The target is an LRAT domain-containing protein from Percomorphaceae, possibly a single domain of it: HADLSRPELTDLYNSRVMSAEKMTRRMGSSSSGSGIFSHSGVRLTLEDGSQWLVHKGDGYGDTSETVATRASGMSSDWKVTQTKDIHGSQRVADYVRAGGSDYNLITDNCHHASGRMMKLGG

The starting design is an 85-residue minibinder: ETILQILYKQIKKEPSAKLLRKGLREVVKNIYSKNKKIKLEAIKLLEIILEILIKQPKKYAPHFSKKDHKILQKQFKFFMRELFQ

Computed backbone of the complex, before any changes:
């Protein structure tokens, strides 16, 4: 996680979410295919205006956990594909939990995780 | 026409567990190719194999061993890194 202390991480996870944006990054220059070679996550905007990307793994499957990282580090390759107003009804922890802690390329990859996250808030 | 292209067409037309496993073996054989065309063909073949497995996991995933699943993840990671370099 984003070089946060345990109290800072707890504060982050308890923060209320104002909006959730499904973010997708296509891998490489190919425009063809199913988008299997891509990564997705959810960019959260919190009450204090800060933005955090919550995503499962690193896009390569090197890590299995869902983590929150600062959105300021996201490259211009990321595109918003869906936006949802949350109005404080969810916390960051809810998104991390929905993303899960286990990675499986076939049954529980980053796209499965982001899909579950985007269902939060009704 | 390469074996990669032939398998891609066969899998797209009528997928089967046998063809998917054969396709994976051909992807593995070509992972270190210096030829951009062959590498792109291997990527495309891996893509359709994964698409089918992800869409119908109960139908096809049981025909892949634990070793095969590890190979799938390794090949996916390798090509993801190649595409993002």
């Amino acid at each position: 996680h984003a070089d946060l202390s345990r109290p800072e991480l707890t504060d982050l996870y308890n923060s209320r979410v104002m909006s959730a944006e499904k973010m997708t990054r296509r891998m490489g220059s190919s425009s063809s295919g199913s988008g299997i070679f891509s990564h997705s996550g959810v960019r959260l905007t919190l009450e204090d205006g800060s933005q955090w990307l919550v995503h499962k793994g690193d896009g390569y499957g090197d890590t299995s956990e869902t983590v929150a990282t600062r959105a300021s580090g996201m490259s211009s390759d990321w595109k918003v594909t869906q936006t949802k107003d949350i109005h404080g009804s969810q916390r960051v922890a809810d998104y991390v939990r929905a993303g899960g802690s286990d990675y499986n390329l076939i049954t529980d990859n980053c796209h499965h995780a982001s899909g579950r996250m985007m269902k939060l808030g009704g | 026409e390469t074996i990669l292209q032939i398998l891609y067409k066969q899998i797209k037309k009528e997928p089967s567990a046998k063809l998917l496993r054969k396709g994976l073996r051909e992807v593995v054989k070509n992972i270190y190719s210096k030829n951009k065309k062959i590498k792109l063909e291997a990527i495309k073949l891996l893509e359709i194999i994964l698409e089918i497995l992800i869409k119908q996991p109960k139908k096809y995933a049981p025909h892949f061993s634990k070793k095969d699943h590890k190979i799938l993840q390794k090949q996916f990671k390798f090509f993801m890194r190649e595409l993002f370099q």

The site consists mostly of target loops. From the binder's third helix, Ile43, Leu46, Glu47, Leu50, Glu51, Leu53 and Ile54 cover a hydrophobic patch formed by target Ile36, Phe37, Leu105 and Ile106. From its fifth helix, Phe76, Phe79, Met80 and Leu83 also meet target Phe37, Lys77 and Arg81 form salt bridges with target Asp62, and Phe84 rests on target Arg25, Arg26 and Met27. All structures and binding effects described here are computed, and none is measured experimentally.

Each round is compared with the baseline, the best design up to that point.

## Round 1: Gln73

Changing Gln73 to Asn makes predicted affinity fall sharply. The glutamine, in the fifth helix, only grazes target Tyr103 and Leu105, and the variant cannot be placed reliably on the target. Such light contacts do not explain why losing one methylene costs so much.

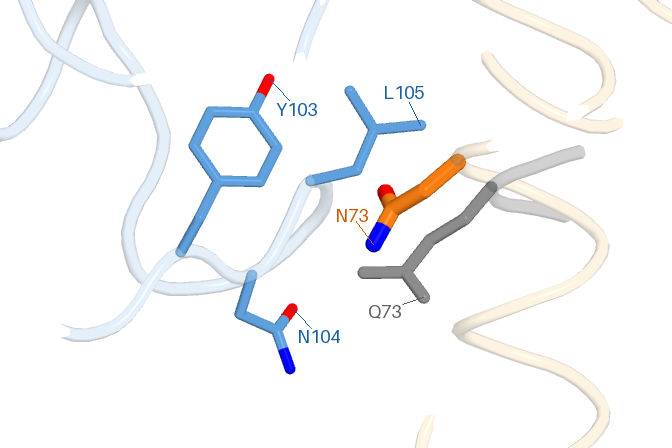
Gln73 to Asn, with the old side chain in gray, the new one in orange, and target Tyr103, Asn104 and Leu105 in blue. Here and below, any dashes link polar atoms that lie close in one sampled model; only those that persist from model to model count as bonds in the text.

## Round 2: Leu46 and Met80

Together, Leu46 to Val and Met80 to Gln are strongly disfavored by the calculation. Both original residues lie against target Phe37, with Met80 also reaching Ser38 and Tyr60, and the variant has no dependable bound structure. Shortening one side chain and making the other polar may uncover hydrophobic surface, though their effects cannot be separated.

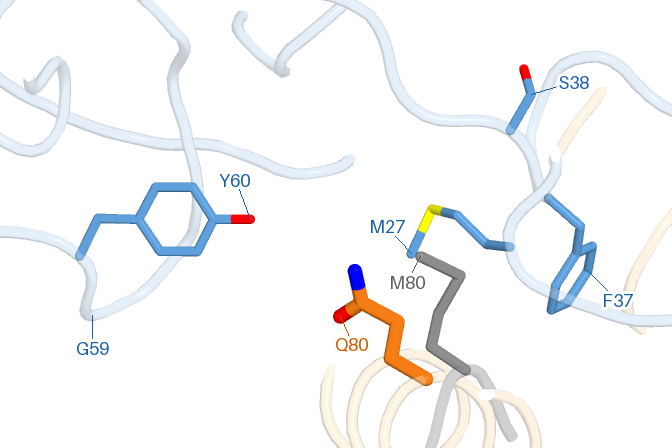
Met80 to Gln beside target Met27, Phe37, Ser38 and Tyr60.

## Round 3: Ile43

Ile43 to Trp is predicted to destabilize the complex. The isoleucine contacts target Phe37 from the third helix, whereas the tryptophan variant's placement is uncertain. The indole ring may be too bulky here.

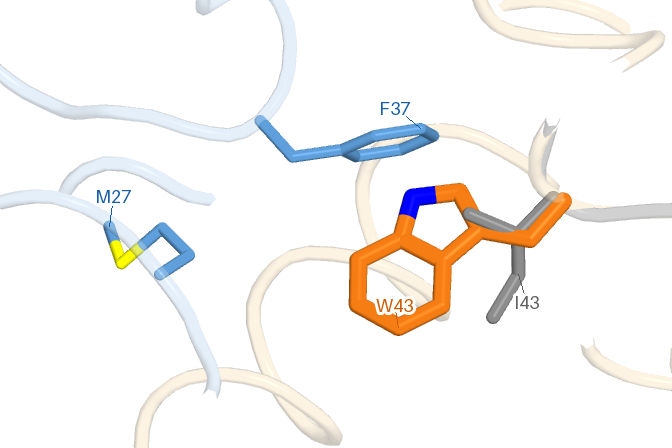
Ile43 to Trp, with the variant laid onto the earlier design's pose, near target Met27 and Phe37.

## Round 4: Arg81

Predicted affinity falls steeply with Arg81 to Pro. Arginine lies against target Tyr60 and pairs with Asp62, and no trustworthy binding mode emerges for the variant. Proline has neither a positive charge nor a backbone amide hydrogen, so it probably both removes the salt bridge and distorts the fifth helix.

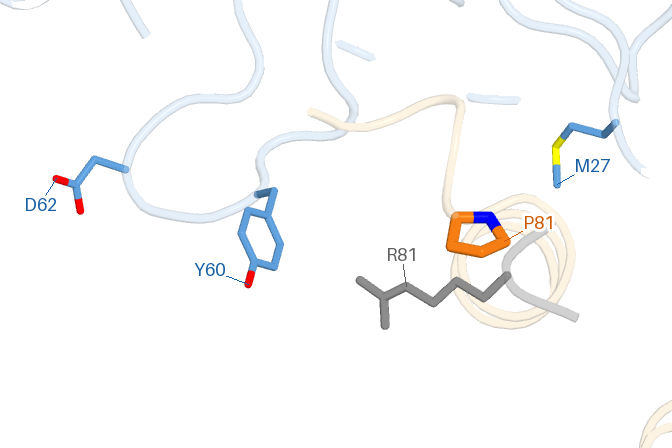
Arg81 to Pro near target Tyr60 and Asp62.

## Round 5: Glu51 and Leu72

The calculation heavily disfavors Glu51 to Asp combined with Leu72 to Phe. In the baseline, Glu51 leans on target Ile36 and Leu72 brushes target Leu105; the variant's contacts are unresolved. Aspartate's shorter reach, phenylalanine's bulk, or both could be responsible.

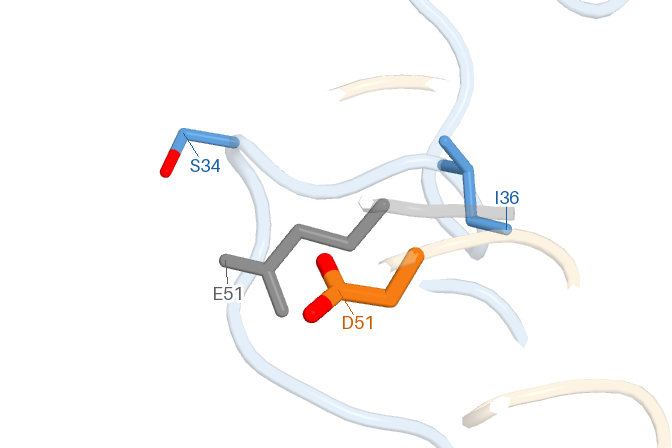
Glu51 to Asp beside target Ser34 and Ile36.

## Round 6: Phe79

With Phe79 to Ala, predicted affinity rises, and the variant becomes the baseline. Alanine still contacts target Phe37, so a methyl group suffices at this point on the fifth helix. The larger ring may crowd a target residue already surrounded by binder side chains.

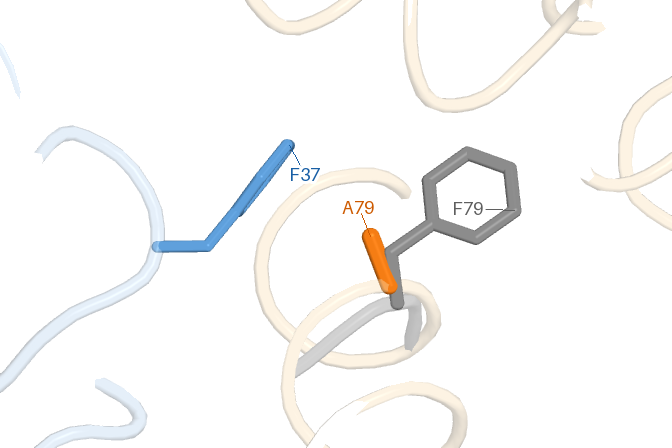
Phe79 to Ala next to target Phe37.

## Round 7: Phe84

Phe84 to Ser is predicted to stabilize the complex and is carried forward alongside Ala79. Near the binder's C terminus, phenylalanine rests on target Arg25, Arg26 and Met27, while serine only skims Met27 and Tyr60. Neighboring binder Leu83 gains a hydrogen bond between its backbone and that of target Gly28, suggesting that the smaller residue lets the main chains approach.

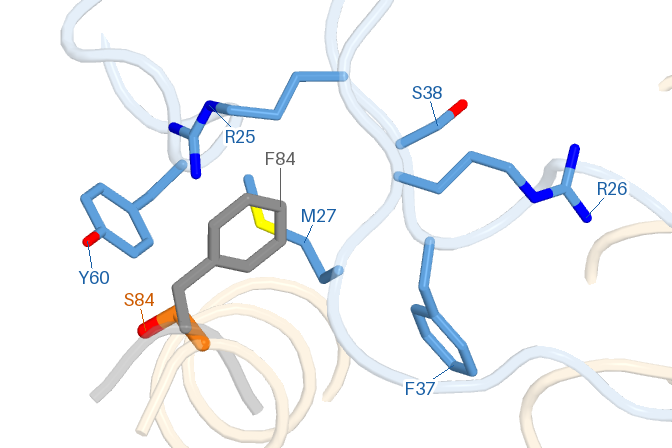
Phe84 to Ser with target Arg25, Arg26, Met27 and Tyr60.

## Round 8: Leu83

The substitution Leu83 to Tyr is disfavored by the calculation. Tyrosine keeps leucine's contacts with target Met27 and Phe37, preserves the backbone bond to Gly28, and also reaches Ser30. These contacts leave the loss unexplained, but show that touching more of the target need not help.

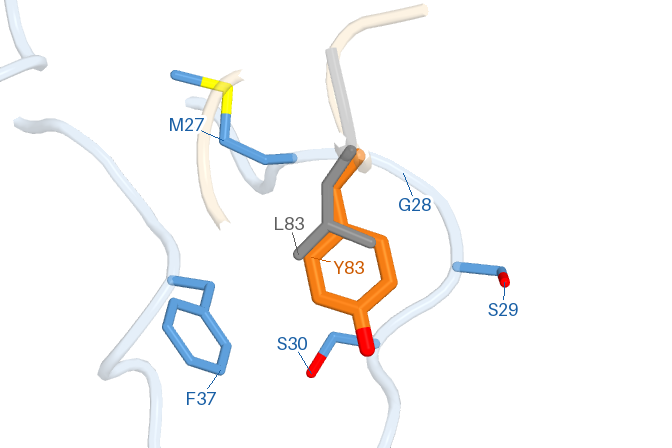
Leu83 to Tyr near target Met27, Gly28, Ser30 and Phe37.

## Round 9: Ile43 and Ile54

Pairing Ile43 to Met with Ile54 to Val leaves predicted affinity about level, and neither is kept. Methionine meets target Phe37 more lightly than isoleucine does, while valine maintains the contact with target Ile106. Binder Phe76 and Met80 gain contacts with target Tyr60 and Ser38, respectively. Both conservative substitutions may be tolerated, or their effects may cancel.

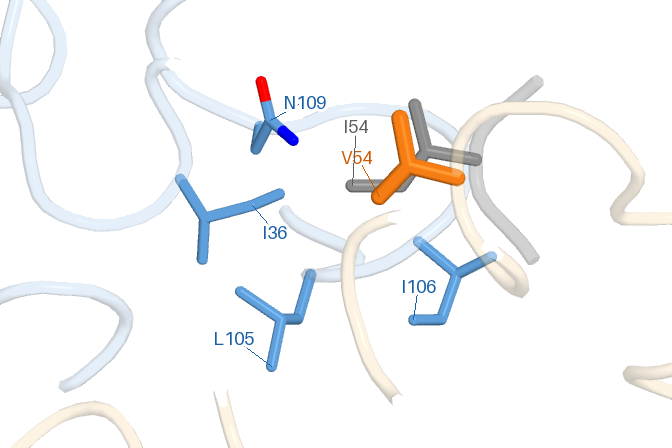
Ile54 to Val beside target Ile36, Leu105 and Ile106.

## Round 10: Leu72

The calculation is essentially indifferent to Leu72 to Arg, so the baseline stands. Leucine grazes target Leu105, whereas arginine lies against Ile106, and binder Gln73 gains a hydrogen bond to the backbone of target Leu105. The added contacts bring no net benefit, but position 72 seems peripheral enough to accept a charge.

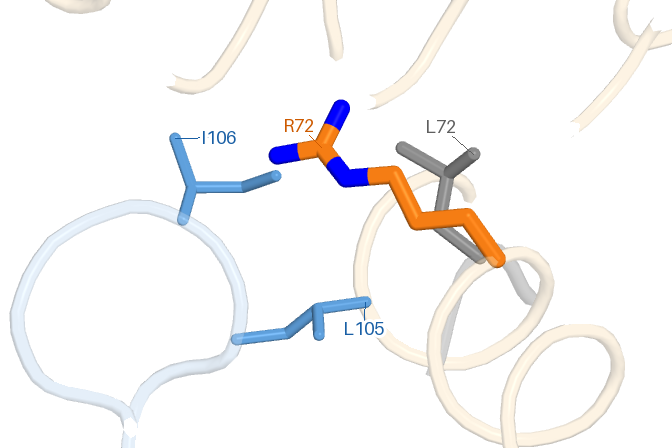
Leu72 to Arg next to target Leu105 and Ile106.

## Round 11: Ile54

Ile54 to Lys is predicted to destabilize the complex greatly. Isoleucine sits against target Ile106, but lysine only brushes Ile36 and Ile106, and binder Leu53 loses its own contact with Ile106. This nonpolar patch probably suits a charged group poorly, which fits the tolerance of valine in round 9.

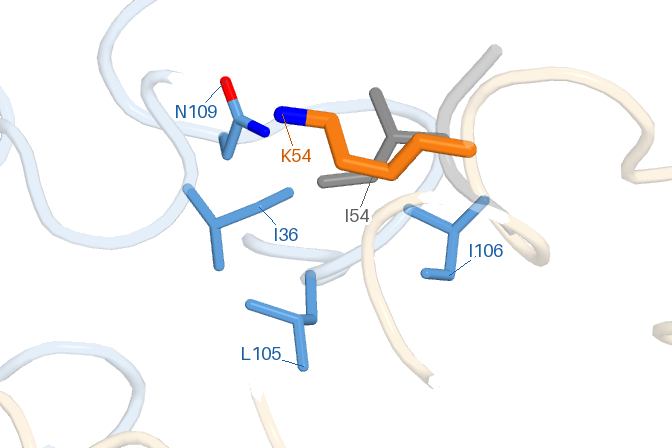
Ile54 to Lys near target Ile36, Leu105 and Ile106.

## Round 12: Met80

A large fall in predicted affinity follows from Met80 to Leu. In this baseline methionine contacts target Met27, Phe37 and Tyr60, and leucine does the same. However, binder Leu46 loses target Phe37, and binder Leu83 loses target Met27 despite gaining a backbone hydrogen bond with Ser29. Branched leucine may disturb the packing that flexible methionine accommodates.

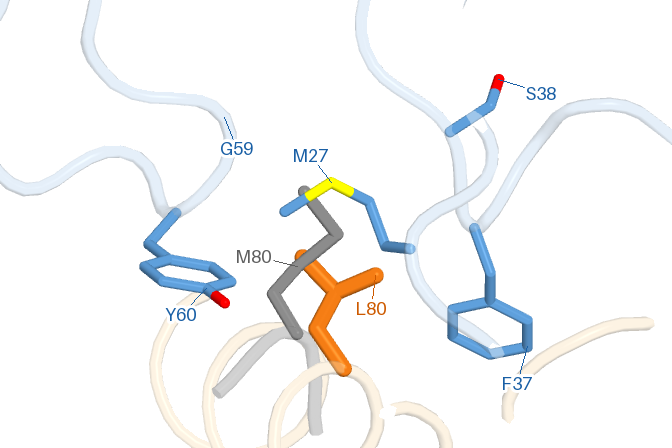
Met80 to Leu among target Met27, Phe37 and Tyr60.

## Round 13: Leu50

Leu50 to Trp is strongly disfavored by the calculation. Leucine bridges target Ile36 and Leu105, which belong to separate loops, and the variant yields no reliable complex. The space between those loops is probably too tight for an indole.

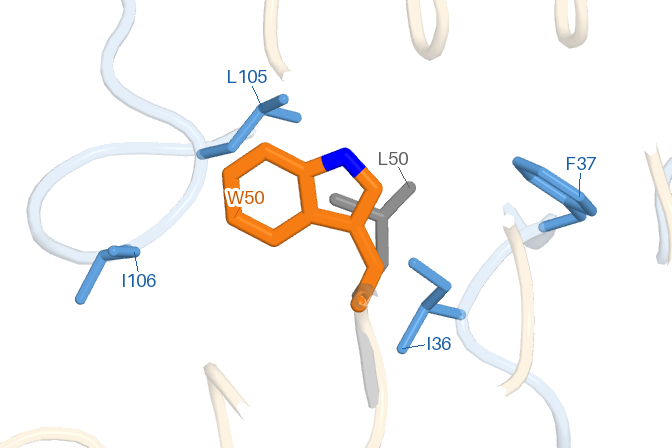
Leu50 to Trp with target Ile36, Phe37, Leu105 and Ile106.

## Round 14: Phe76

On changing Phe76 to Ile, predicted affinity falls markedly. The ring spans target Ile36, Phe37 and Leu105, and without it the binder's position is uncertain. Although hydrophobic, the shorter, beta-branched isoleucine probably cannot cover the same surface.

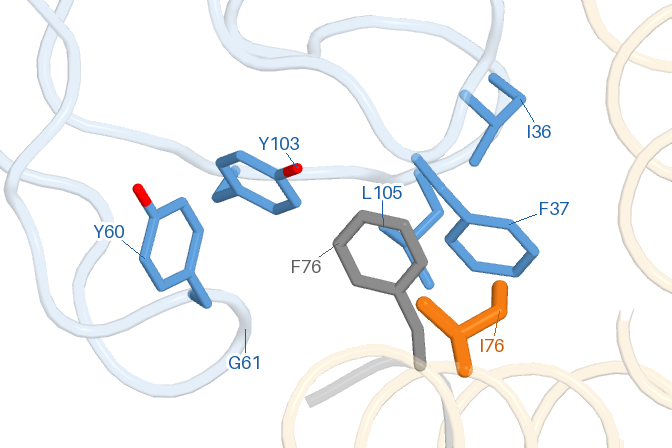
Phe76 to Ile among target Ile36, Phe37 and Leu105.

## Round 15: Gln73

Gln73 to Arg makes little difference to predicted affinity and is not retained. Glutamine lightly touches target Gly61, Asp62, Tyr103 and Leu105, while arginine settles against Tyr103. Binder Lys77 and Arg81 lose packing with target Asp62 and Tyr60, respectively, perhaps offsetting that gain. Beside the asparagine result, this suggests that reach matters at position 73.

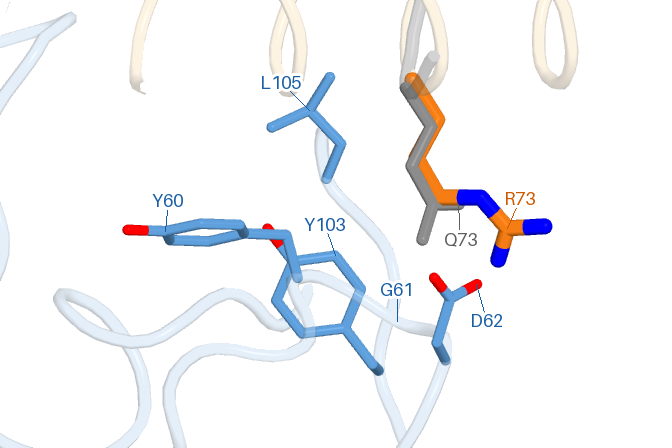
Gln73 to Arg near target Gly61, Asp62, Tyr103 and Leu105.

## Round 16: Gln73 and Phe76

Gln73 to Val with Phe76 to Thr is predicted to destabilize the complex severely. Valine rests on target Leu105, which glutamine only skims, and threonine keeps Phe37 and Leu105 but trades Ile36 for Tyr60. Binder Glu47 also loses its packing against target Ser34 and Ile36. Poorer coverage of Ile36 or the low helix propensity of beta-branched residues may contribute, but neither substitution is isolated.

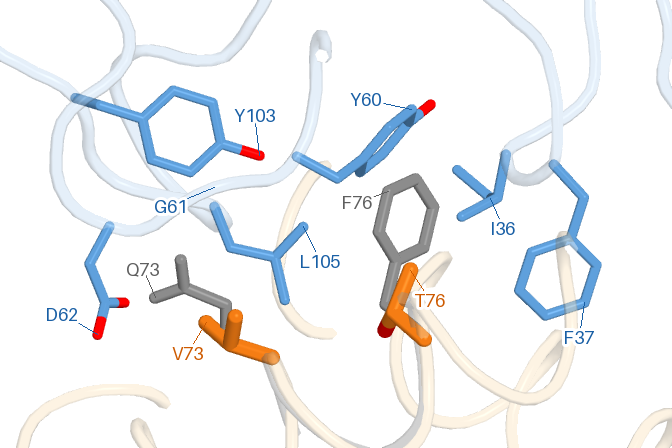
Phe76 to Thr and Gln73 to Val beside target Ile36, Phe37, Tyr60 and Leu105.

## Round 17: Leu72 and Phe76

Together, Leu72 to Met and Phe76 to Tyr are favored by the calculation, and both enter the baseline. Methionine, like leucine, only grazes target Leu105. Tyrosine keeps the ring's contacts, adds target Gly61, and hydrogen bonds to the backbone of Ile36 and Ser38. Binder Gln73 also gains a hydrogen bond to the Gly61 backbone. A hydroxyl that satisfies loop backbone groups is a plausible cause, although the paired change prevents crediting tyrosine alone.

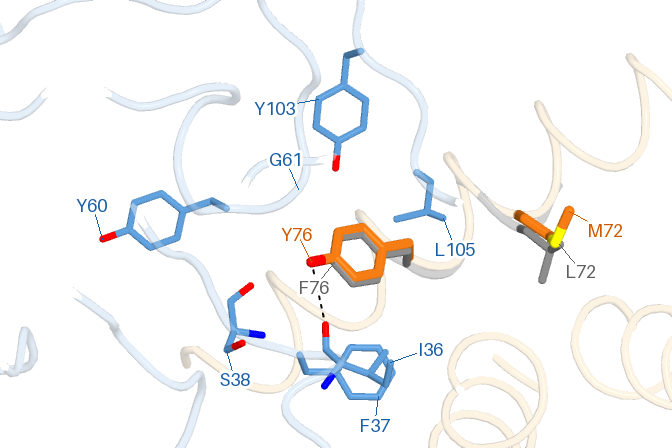
Phe76 to Tyr and Leu72 to Met beside target Ile36, Phe37, Ser38, Gly61 and Leu105.

## What the predictions favor

The best design of the series carries Met72, Tyr76, Ala79 and Ser84, and its predicted affinity is far above that of the start: ETILQILYKQIKKEPSAKLLRKGLREVVKNIYSKNKKIKLEAIKLLEIILEILIKQPKKYAPHFSKKDHKIMQKQYKFAMRELSQ

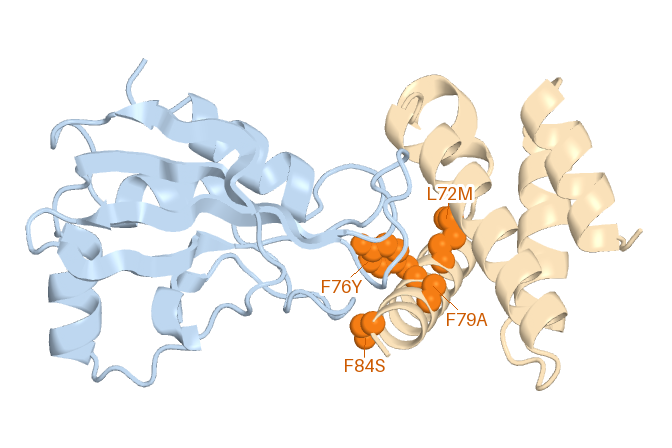
The whole final complex, with the target in pale blue, the binder in pale orange, and side chains that differ from the start as orange spheres.

The predictions favor moderately sized hydrophobic side chains at binder positions 43, 46, 50, 53 and 54, covering target Ile36, Phe37, Leu105 and Ile106. Beside them, binder Glu47 hydrogen bonds to target Ser32 and Ser34. On the fifth helix, they favor an aromatic ring at 76, with tyrosine in the best design, methionine at 80, leucine at 83 and a long polar residue at 73. Positive charges at 77 and 81 pair with target Asp62, the latter also with Asp58. Small residues are preferred to phenylalanine at 79 and 84, while 72 accepts several flexible side chains.

The calculations argue against tryptophan at 43 or 50, lysine at 54, short side chains at 73, beta-branched residues at 76, leucine at 80, proline at 81 and tyrosine at 83.